Interviewer: The target is a flavin reductase like domain-containing protein from Alphaproteobacteria.

Target sequence: MTFDLKDYRSALGSFATGVTIVTTLDSNGNGHGLTVNSFASVSLDPPLVLWCLGNKSDSYDLFSKCDAYAINILADNQGDLAMRFAGKGDQKLAAGDYAALETGSPVLPGTIAAFDTKVVQRIEAGDHLILIGQTLAYQRHDGQGLAYFRGQFGSTSALAKS

Starting binder: GRYNIRTEEEIEEAIEKFEKLLAETNSEELDEALQYLEWAYNQYKATDDPERRERILEFISRFADDAEEIVEEERQ

Backbone model:
């Protein structure tokens, strides 16, 4: 790499995002989650979303081969949950800690939105795999989202009315 | 794991260590682990609740362990 990696990541982090936990089930029916901020909407018709899975993730084999995943959009009071599912290792979900909609992929309580998807496309892109999912069911709740900006957690707020 | 970080001074020492190693290696994996460590430290500074601080110190220690593991793997 010819870039200053820290500066380049700071530049990328200038695009404020929400924070998500992406979830799926393993072959034994156990839930797994990963904290990511690479979620994006793709299409309304059909309803498509994406996220990007790092090739060196400890959970790569599970998520790269999964047929379904859920996107859990975190509320501003869920920073501890975001930290739990971040980093190395395979963080599992305890039975009874989540619900399901259509695919069985874990839908986490207290989030401000969730998108339960079937995977329709996998795209290799450099050091990541893009996973495009078609939304089969979703939830939306009131509240403020957990925001991420240049390594800082924040909360969403509306601009002041004029 | 290797780290049992309990104080702000210990957090800052760990961050400084890994920043120096990142400057020497330019490792993408180490940079990501260091971002999680710094991220958790920001949460630690944002709260005075002793129970929440204790949980965050556990996350900080885990992210420092992650960074150390990456350094060891890259030396092989």
């Amino acid at each position: 790499m010819t870039f200053d990696l820290k500066d380049y990541r700071s530049a990328l982090g200038s695009f404020a995002t929400g924070v998500t936990i992406v979830t799926t089930l393993d072959s034994n029916g156990n839930g797994h989650g990963l904290t990511v901020n690479s979620f994006a909407s793709v299409s309304l018709d059909p309803p498509l979303v994406l996220w990007c899975l790092g090739n060196k993730s400890d959970s790569y084999d599970l998520f790269s081969k999964c047929d379904a995943y859920a996107i859990n959009i975190l509320a501003d009071n869920q920073g501890d949950l975001a930290m739990r599912f971040a980093g190395k290792g395979d963080q599992k979900l305890a039975a009874g800690d989540y619900a399901a909609l259509e695919t069985g992929s874990p839908v986490l309580p207290g989030t401000i939105a969730a998108f339960d998807t079937k995977v329709v496309q996998r795209i290799e892109a450099g050091d990541h795999l893009i996973l495009i999912g078609q939304t089969l069911a979703y939830q939306r709740h009131d509240g403020q989202g957990l925001a991420y900006f240049r390594g800082q957690f924040g909360s969403t707020s509306a601009l002041a009315k004029s | 794991g290797r780290y049992n970080i309990r104080t702000e001074e210990e957090i800052e020492e760990a961050i400084e260590k890994f920043e120096k190693l990142l400057a020497e290696t330019n490792s993408e994996e180490l940079d990501e682990a260091l971002q999680y460590l710094e991220w958790a430290y920001n949460q630690y500074k944002a709260t005075d609740d002793p129970e929440r601080r204790e949980r965050i110190l556990e996350f900080i220690s885990r992210f420092a362990d992650d960074a150390e593991e990456i350094v060891e793997e890259e030396r092989q």

Designer: All structures and outcomes here are computed predictions, not laboratory measurements.

Interviewer: Do the binder edits F59->W and D66->E strengthen or weaken the complex?

Designer: They are predicted to weaken it. W59 lies against the target's D80, M83 and R84, as phenylalanine does, and E66 adds a hydrogen bond to the backbone of target G89. Binder Q43 loses target M83, but the contacts don't clearly explain the decline.

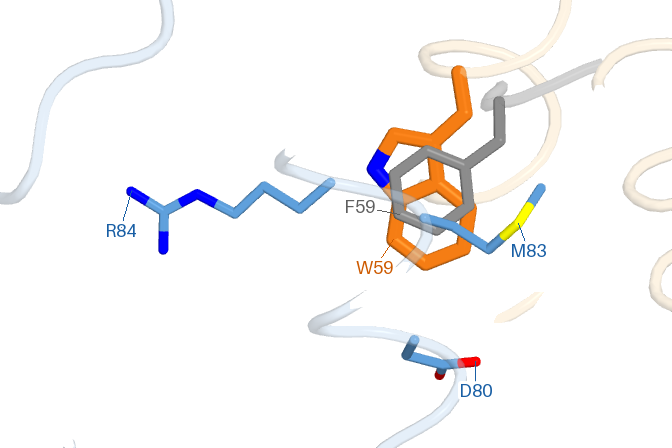
F59->W beside target D80, M83 and R84, with the old side chain gray, the new one orange and target residues blue. Here and below, any dashes link polar atoms that lie close in one sampled model; the text counts only contacts that most of the models share.

Interviewer: Is Y36->R with R52->T and R62->E an upgrade?

Designer: No, a large predicted downgrade. Position 36 loses target G87, position 52 loses its salt bridge to target D80, and position 62 gives up hydrogen bonds to the target backbone. Glutamate cannot donate those bonds as arginine does, which may contribute.

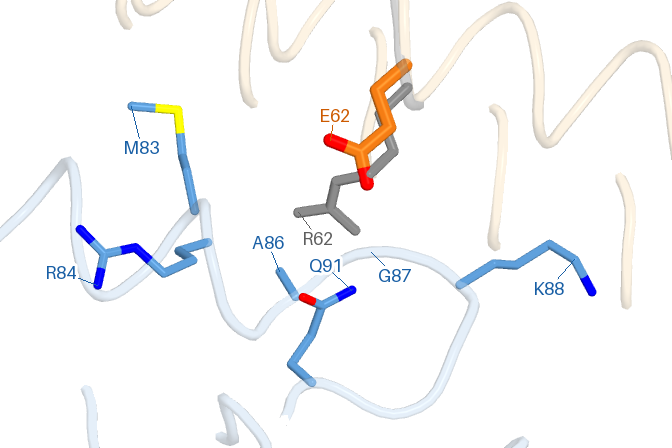
R62->E near target M83, R84, A86, K88 and Q91.

Interviewer: Is binding enhanced by Q35->N, Y36->W and E58->G?

Designer: Yes, enhanced in the prediction, and this mutant becomes the working design. On the binder's second helix, Y36 meets target A86 and G87, whereas W36 spreads across target T35, A82, M83, A86 and F153. The larger ring plausibly suits this mostly nonpolar patch, though no edit is isolated. Binder N35 only grazes the target, and G58 makes no stable contact.

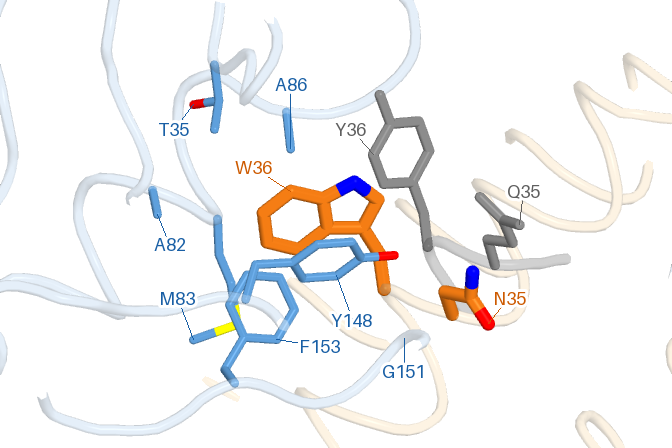
Y36->W and Q35->N among target T35, M83, A86, Y148 and F153.

Interviewer: Would you keep or drop a mutant with D31->W, F59->E and F63->M?

Designer: Drop it; predicted binding suffers greatly. W31 forfeits the salt bridge to target R9. On the third helix, M63 preserves its contacts, but E59 loses target D80 and R84, perhaps because an acid fits poorly near D80.

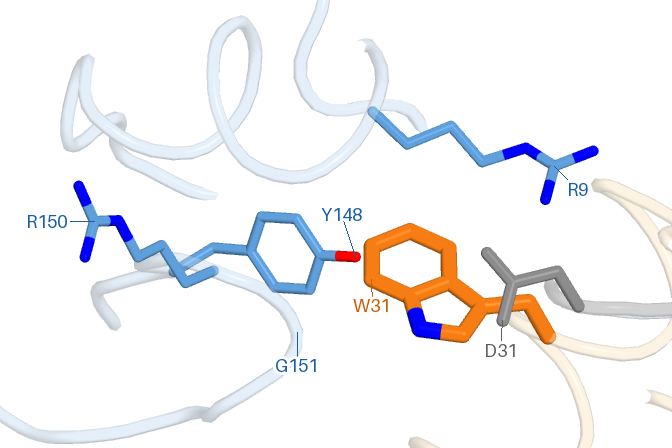
D31->W beside target R9, Y148 and G151.

Interviewer: What happens when the binder carries N35->H and A40->F?

Designer: Binding is expected to deteriorate sharply. This mutant cannot be placed reliably on the target, so its contacts are unknown. Binder A40 just brushes target M83, and a ring there might crowd the interface.

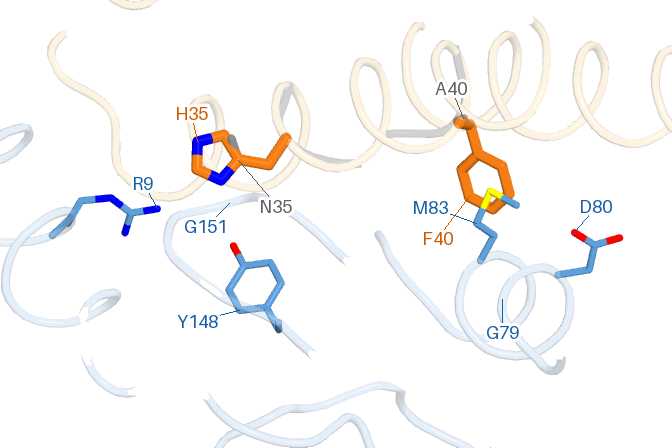
N35->H and A40->F, laid onto the working design's pose, near target R9, M83 and Y148.

Interviewer: Does a mutant with E28->Y, A40->W and E69->D bind more tightly than the working design?

Designer: No; predicted binding is far weaker, again without a trustworthy arrangement. Tyrosine removes the charge that pairs binder E28 with target R9. Both unplaced mutants also have a ring at position 40, which makes that bulk a suspect.

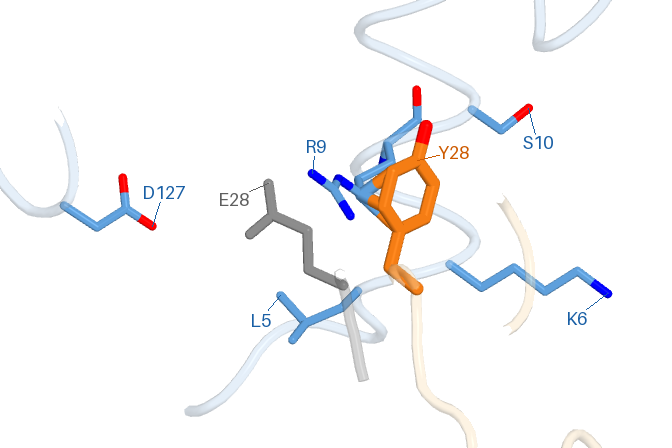
E28->Y near target L5, R9 and D127.

Interviewer: Do L22->F and D66->F strengthen or weaken the complex?

Designer: They weaken the modelled complex. F22, on the first helix, settles against target K6. F66 touches target G87 and K88 but cannot make aspartate's hydrogen bond to the K88 backbone, and binder I70 loses K88 too. The added packing apparently fails to compensate.

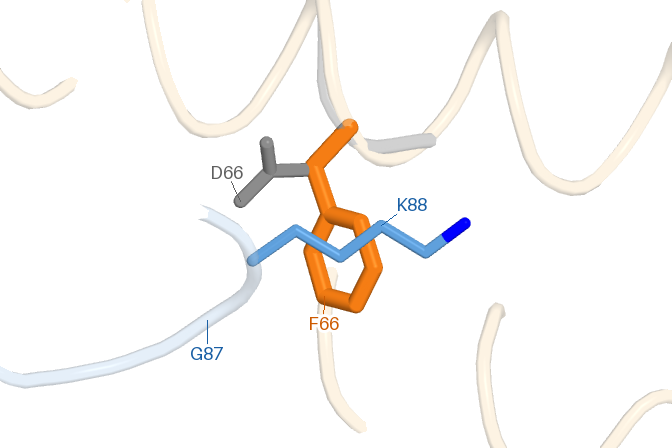
D66->F beside target G87 and K88.

Interviewer: Is E28->K with R62->W an upgrade?

Designer: No, a predicted downgrade. K28 trades a salt bridge with target R9 for one with target D127. W62 rests on target G89 and D90, abandoning arginine's hydrogen bonds to the backbone of target M83, R84 and A86. Either exchange could be costly.

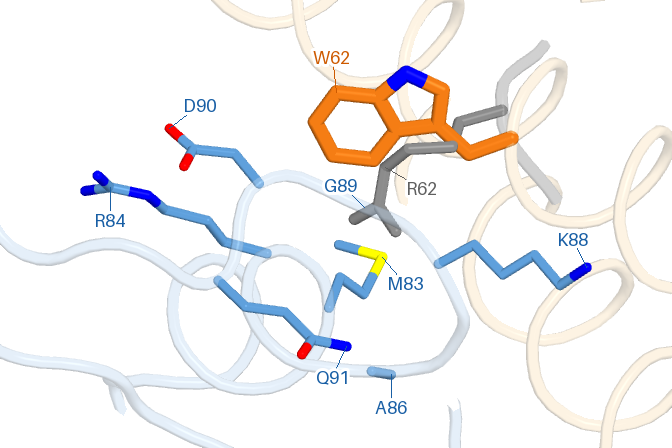
R62->W near target M83, R84, A86, G89 and D90.

Interviewer: Is binding enhanced by N26->I and N35->H?

Designer: No, predicted binding is diminished. In a binder loop, I26 retains target L5, while H35 now leans on target G151, so the contacts offer little explanation. Since histidine can be placed here, A40->F looks likelier to have caused the earlier disruption.

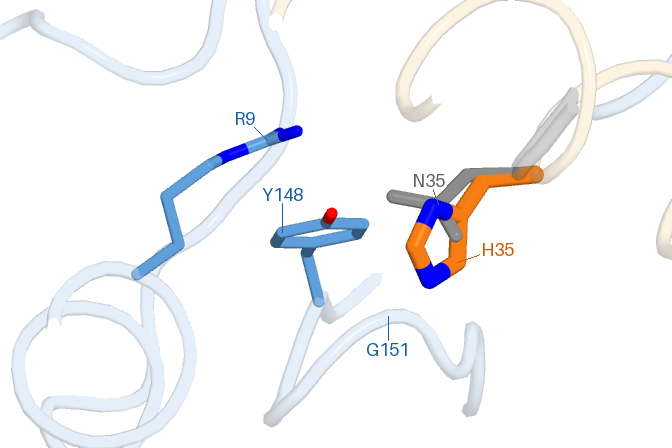
N35->H beside target R9, Y148 and G151.

Interviewer: Would you keep or drop N26->L with F59->I and F63->I?

Designer: Drop it; computed binding suffers badly. L26 only skims target L5, I59 holds only target M83, and I63 loses target M83 and A86. The shorter, branched side chains probably cannot cover the surface that the rings do.

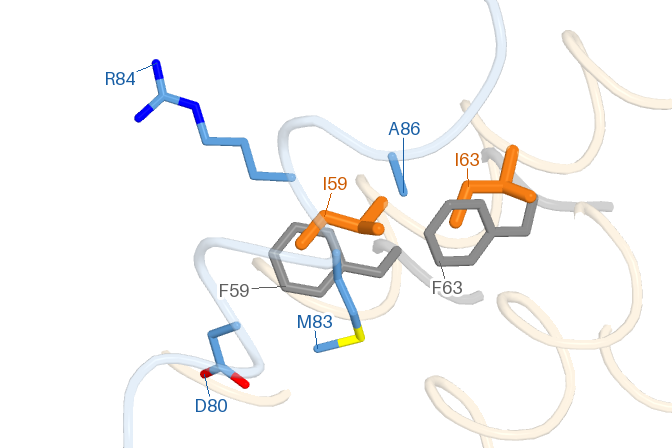
F59->I and F63->I opposite target D80, M83, R84 and A86.

Interviewer: What happens with N26->D, N35->Q and W36->R?

Designer: Binding is predicted to deteriorate. R36 retreats from most of the nonpolar patch to target A86 and G87, binder W39 loses target G79 and M83, and D26 has little contact with target L5. This fits a preference for a ring at 36, without proving it.

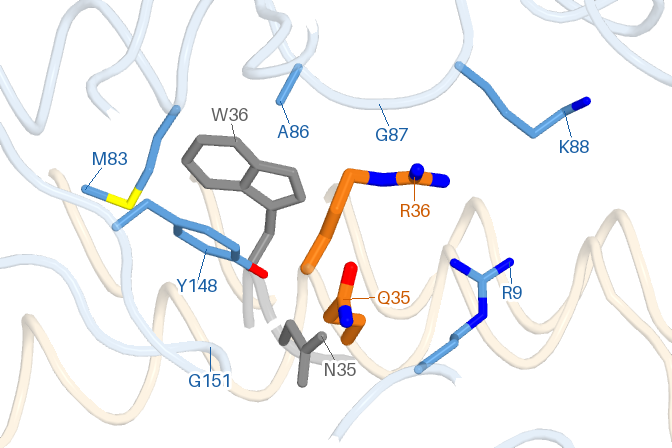
W36->R and N35->Q near target R9, M83, A86, G87 and Y148.

Interviewer: Do W36->F, W39->H and R55->Y give tighter binding than the working design?

Designer: No, predicted binding is essentially unchanged, so the working design stays. F36 and H39 cover less than the tryptophans, but both retain target M83 and F153, which may be what matters most. Y55 replaces a salt bridge to target D80 with packing, while binder E74 gains a bridge to target K56.

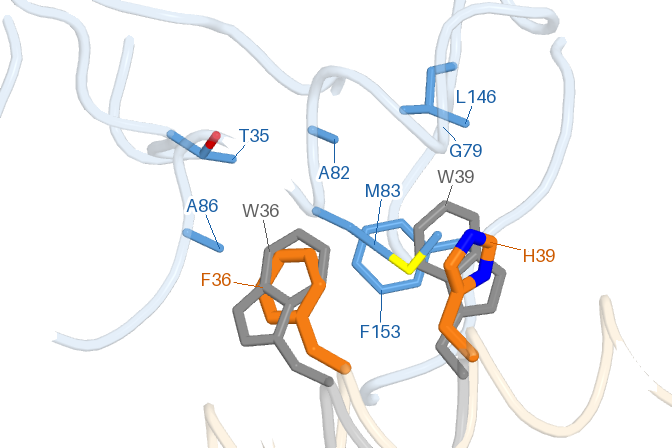
W36->F and W39->H around target M83, A86, L146 and F153.

Interviewer: Do L22->Y, R52->H and F59->I strengthen or weaken the complex?

Designer: They weaken it in the prediction. Y22 stays marginal at target K6, and H52 swaps the salt bridge to target D80 for a hydrogen bond and packing. I59 again loses target D80 and R84, suggesting that phenylalanine's reach matters.

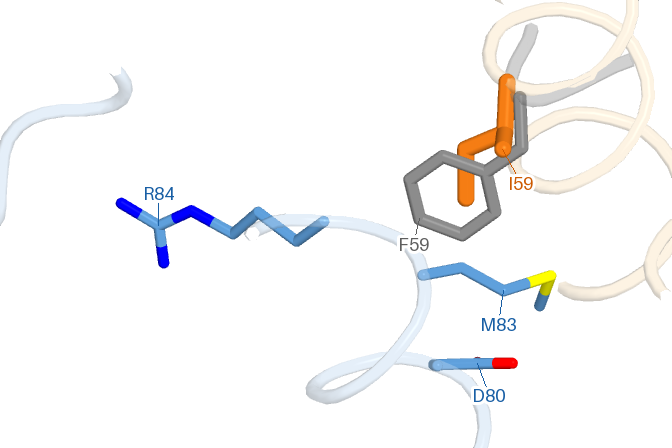
F59->I opposite target D80, M83 and R84.

Interviewer: Is A40->M with F59->Y an upgrade?

Designer: No, a computed downgrade. M40 presses against target M83 while binder F63 loses that residue, and Y59 no longer reaches target D80. Either the added bulk or the new hydroxyl may disturb the fit.

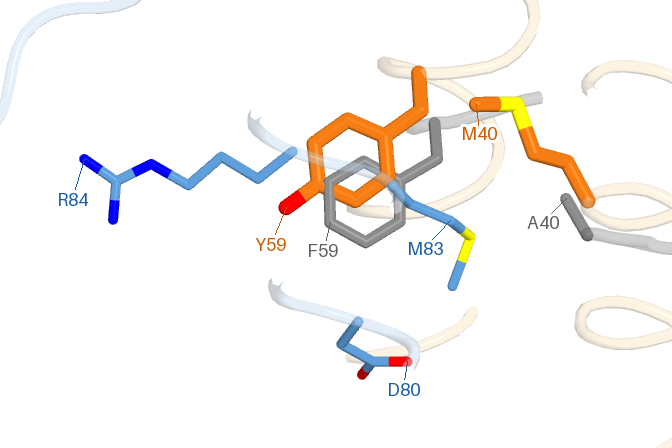
F59->Y and A40->M beside target D80, M83 and R84.

Interviewer: Is binding enhanced by D31->E and A40->S?

Designer: No, it is predicted to be essentially unaltered, and neither edit is carried forward. E31 still pairs with target R9, and S40 grazes target M83 as alanine does. Preserving charge at one site and small size at the other seems sufficient.

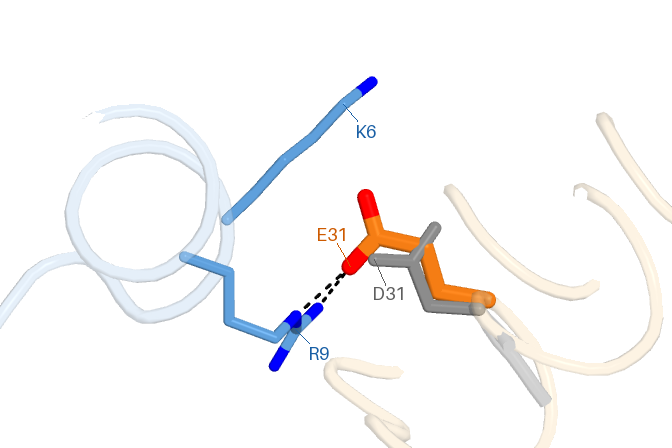
D31->E near target K6 and R9.

Interviewer: Would you keep or drop W39->K with F59->E?

Designer: Drop it; modelled binding suffers. K39 keeps target F153 but shifts from target G79, M83 and L146 to Y148 and G151. E59 scarcely reaches target M83 and R84. Charged chains appear to be poor substitutes for rings around that methionine.

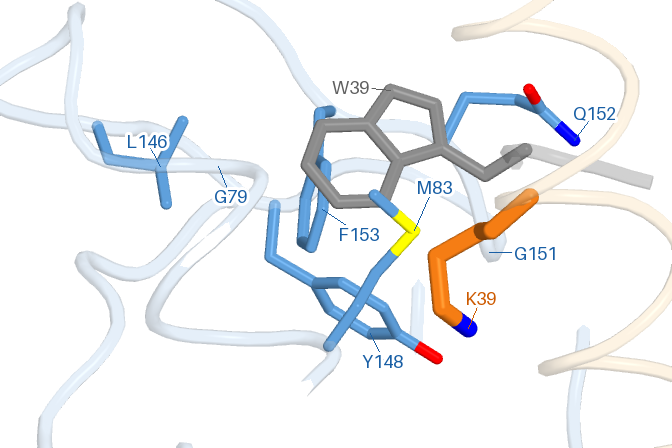
W39->K among target M83, L146, Y148, G151 and F153.

Interviewer: What happens with E28->D, E29->Q and F63->Q?

Designer: Predicted binding deteriorates steeply. The shorter D28 loses target R9, and neutral Q29 exchanges its salt bridge to target K56 for a hydrogen bond. Q63 gives up close packing on target M83 and A86, and binder F59 loses target D80 and R84. Both charge pairing and packing may contribute.

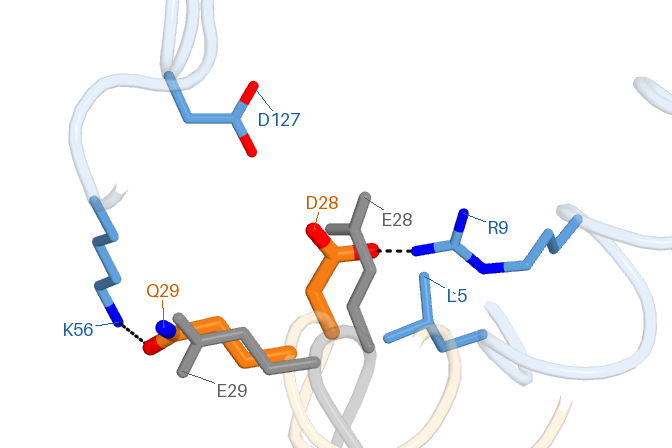
E28->D and E29->Q near target L5, R9, K56 and D127.

Interviewer: Does a mutant with N42->K and R55->K bind more tightly than the working design?

Designer: Yes, it is predicted to bind more tightly, and it becomes the working design. K42 just reaches target Q152, where asparagine has no lasting contact, and K55 preserves the salt bridge to target D80. Elsewhere, binder E32 gains a bridge to target R9. That may help, but the contacts don't show which edit is responsible.

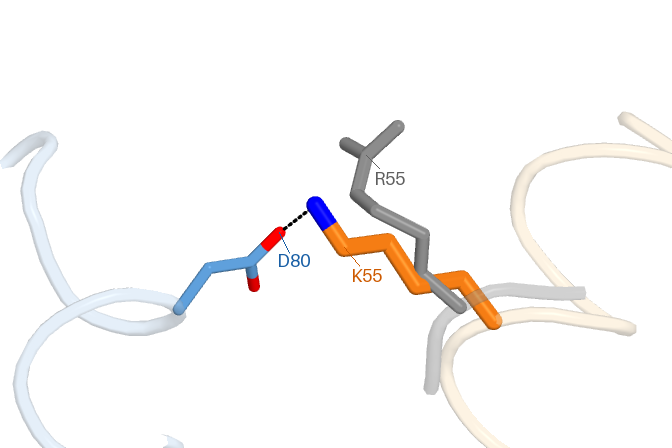
R55->K beside target D80.

Interviewer: Which design is best overall?

Designer: That one, carrying Q35->N, Y36->W, N42->K, R55->K and E58->G. Its predicted binding is far better than the starting binder's, and its interface is modelled with confidence.

Final sequence: GRYNIRTEEEIEEAIEKFEKLLAETNSEELDEALNWLEWAYKQYKATDDPERREKILGFISRFADDAEEIVEEERQ

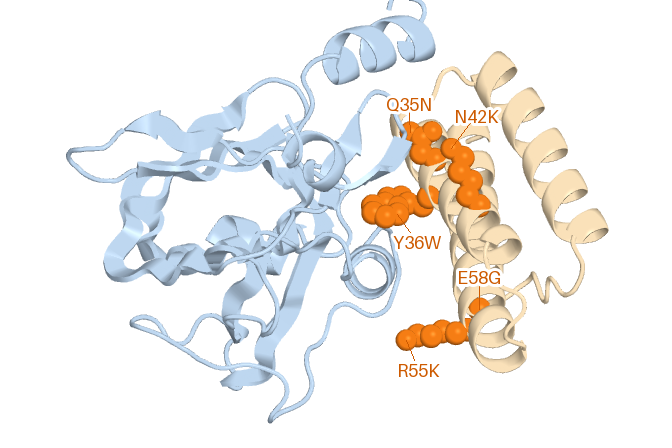
The whole final complex, with the target pale blue, the binder pale orange and side chains that differ from the start as orange spheres.

Interviewer: What does this target want from a binder?

Designer: The predictions favor rings at binder positions 36, 39, 59 and 63, covering the patch around target M83, A86 and F153. Tryptophan suits 36 and 39, although one mutant with smaller rings holds level. Phenylalanine suits 59 and 63, and position 40 is best kept small.

Around that core, they favor complementary charges: binder acids at 28, 31 and 32 for target R9, acids at 29 and 74 for target K56, and basic residues at 52 and 55 for target D80. Binder D66 adds a hydrogen bond to the backbone of target K88.

They argue against charged or shorter, non-aromatic replacements for the core rings, bulk at 40, and glutamate or tryptophan in place of binder R62. Because every mutant combines edits, each preference remains an inference.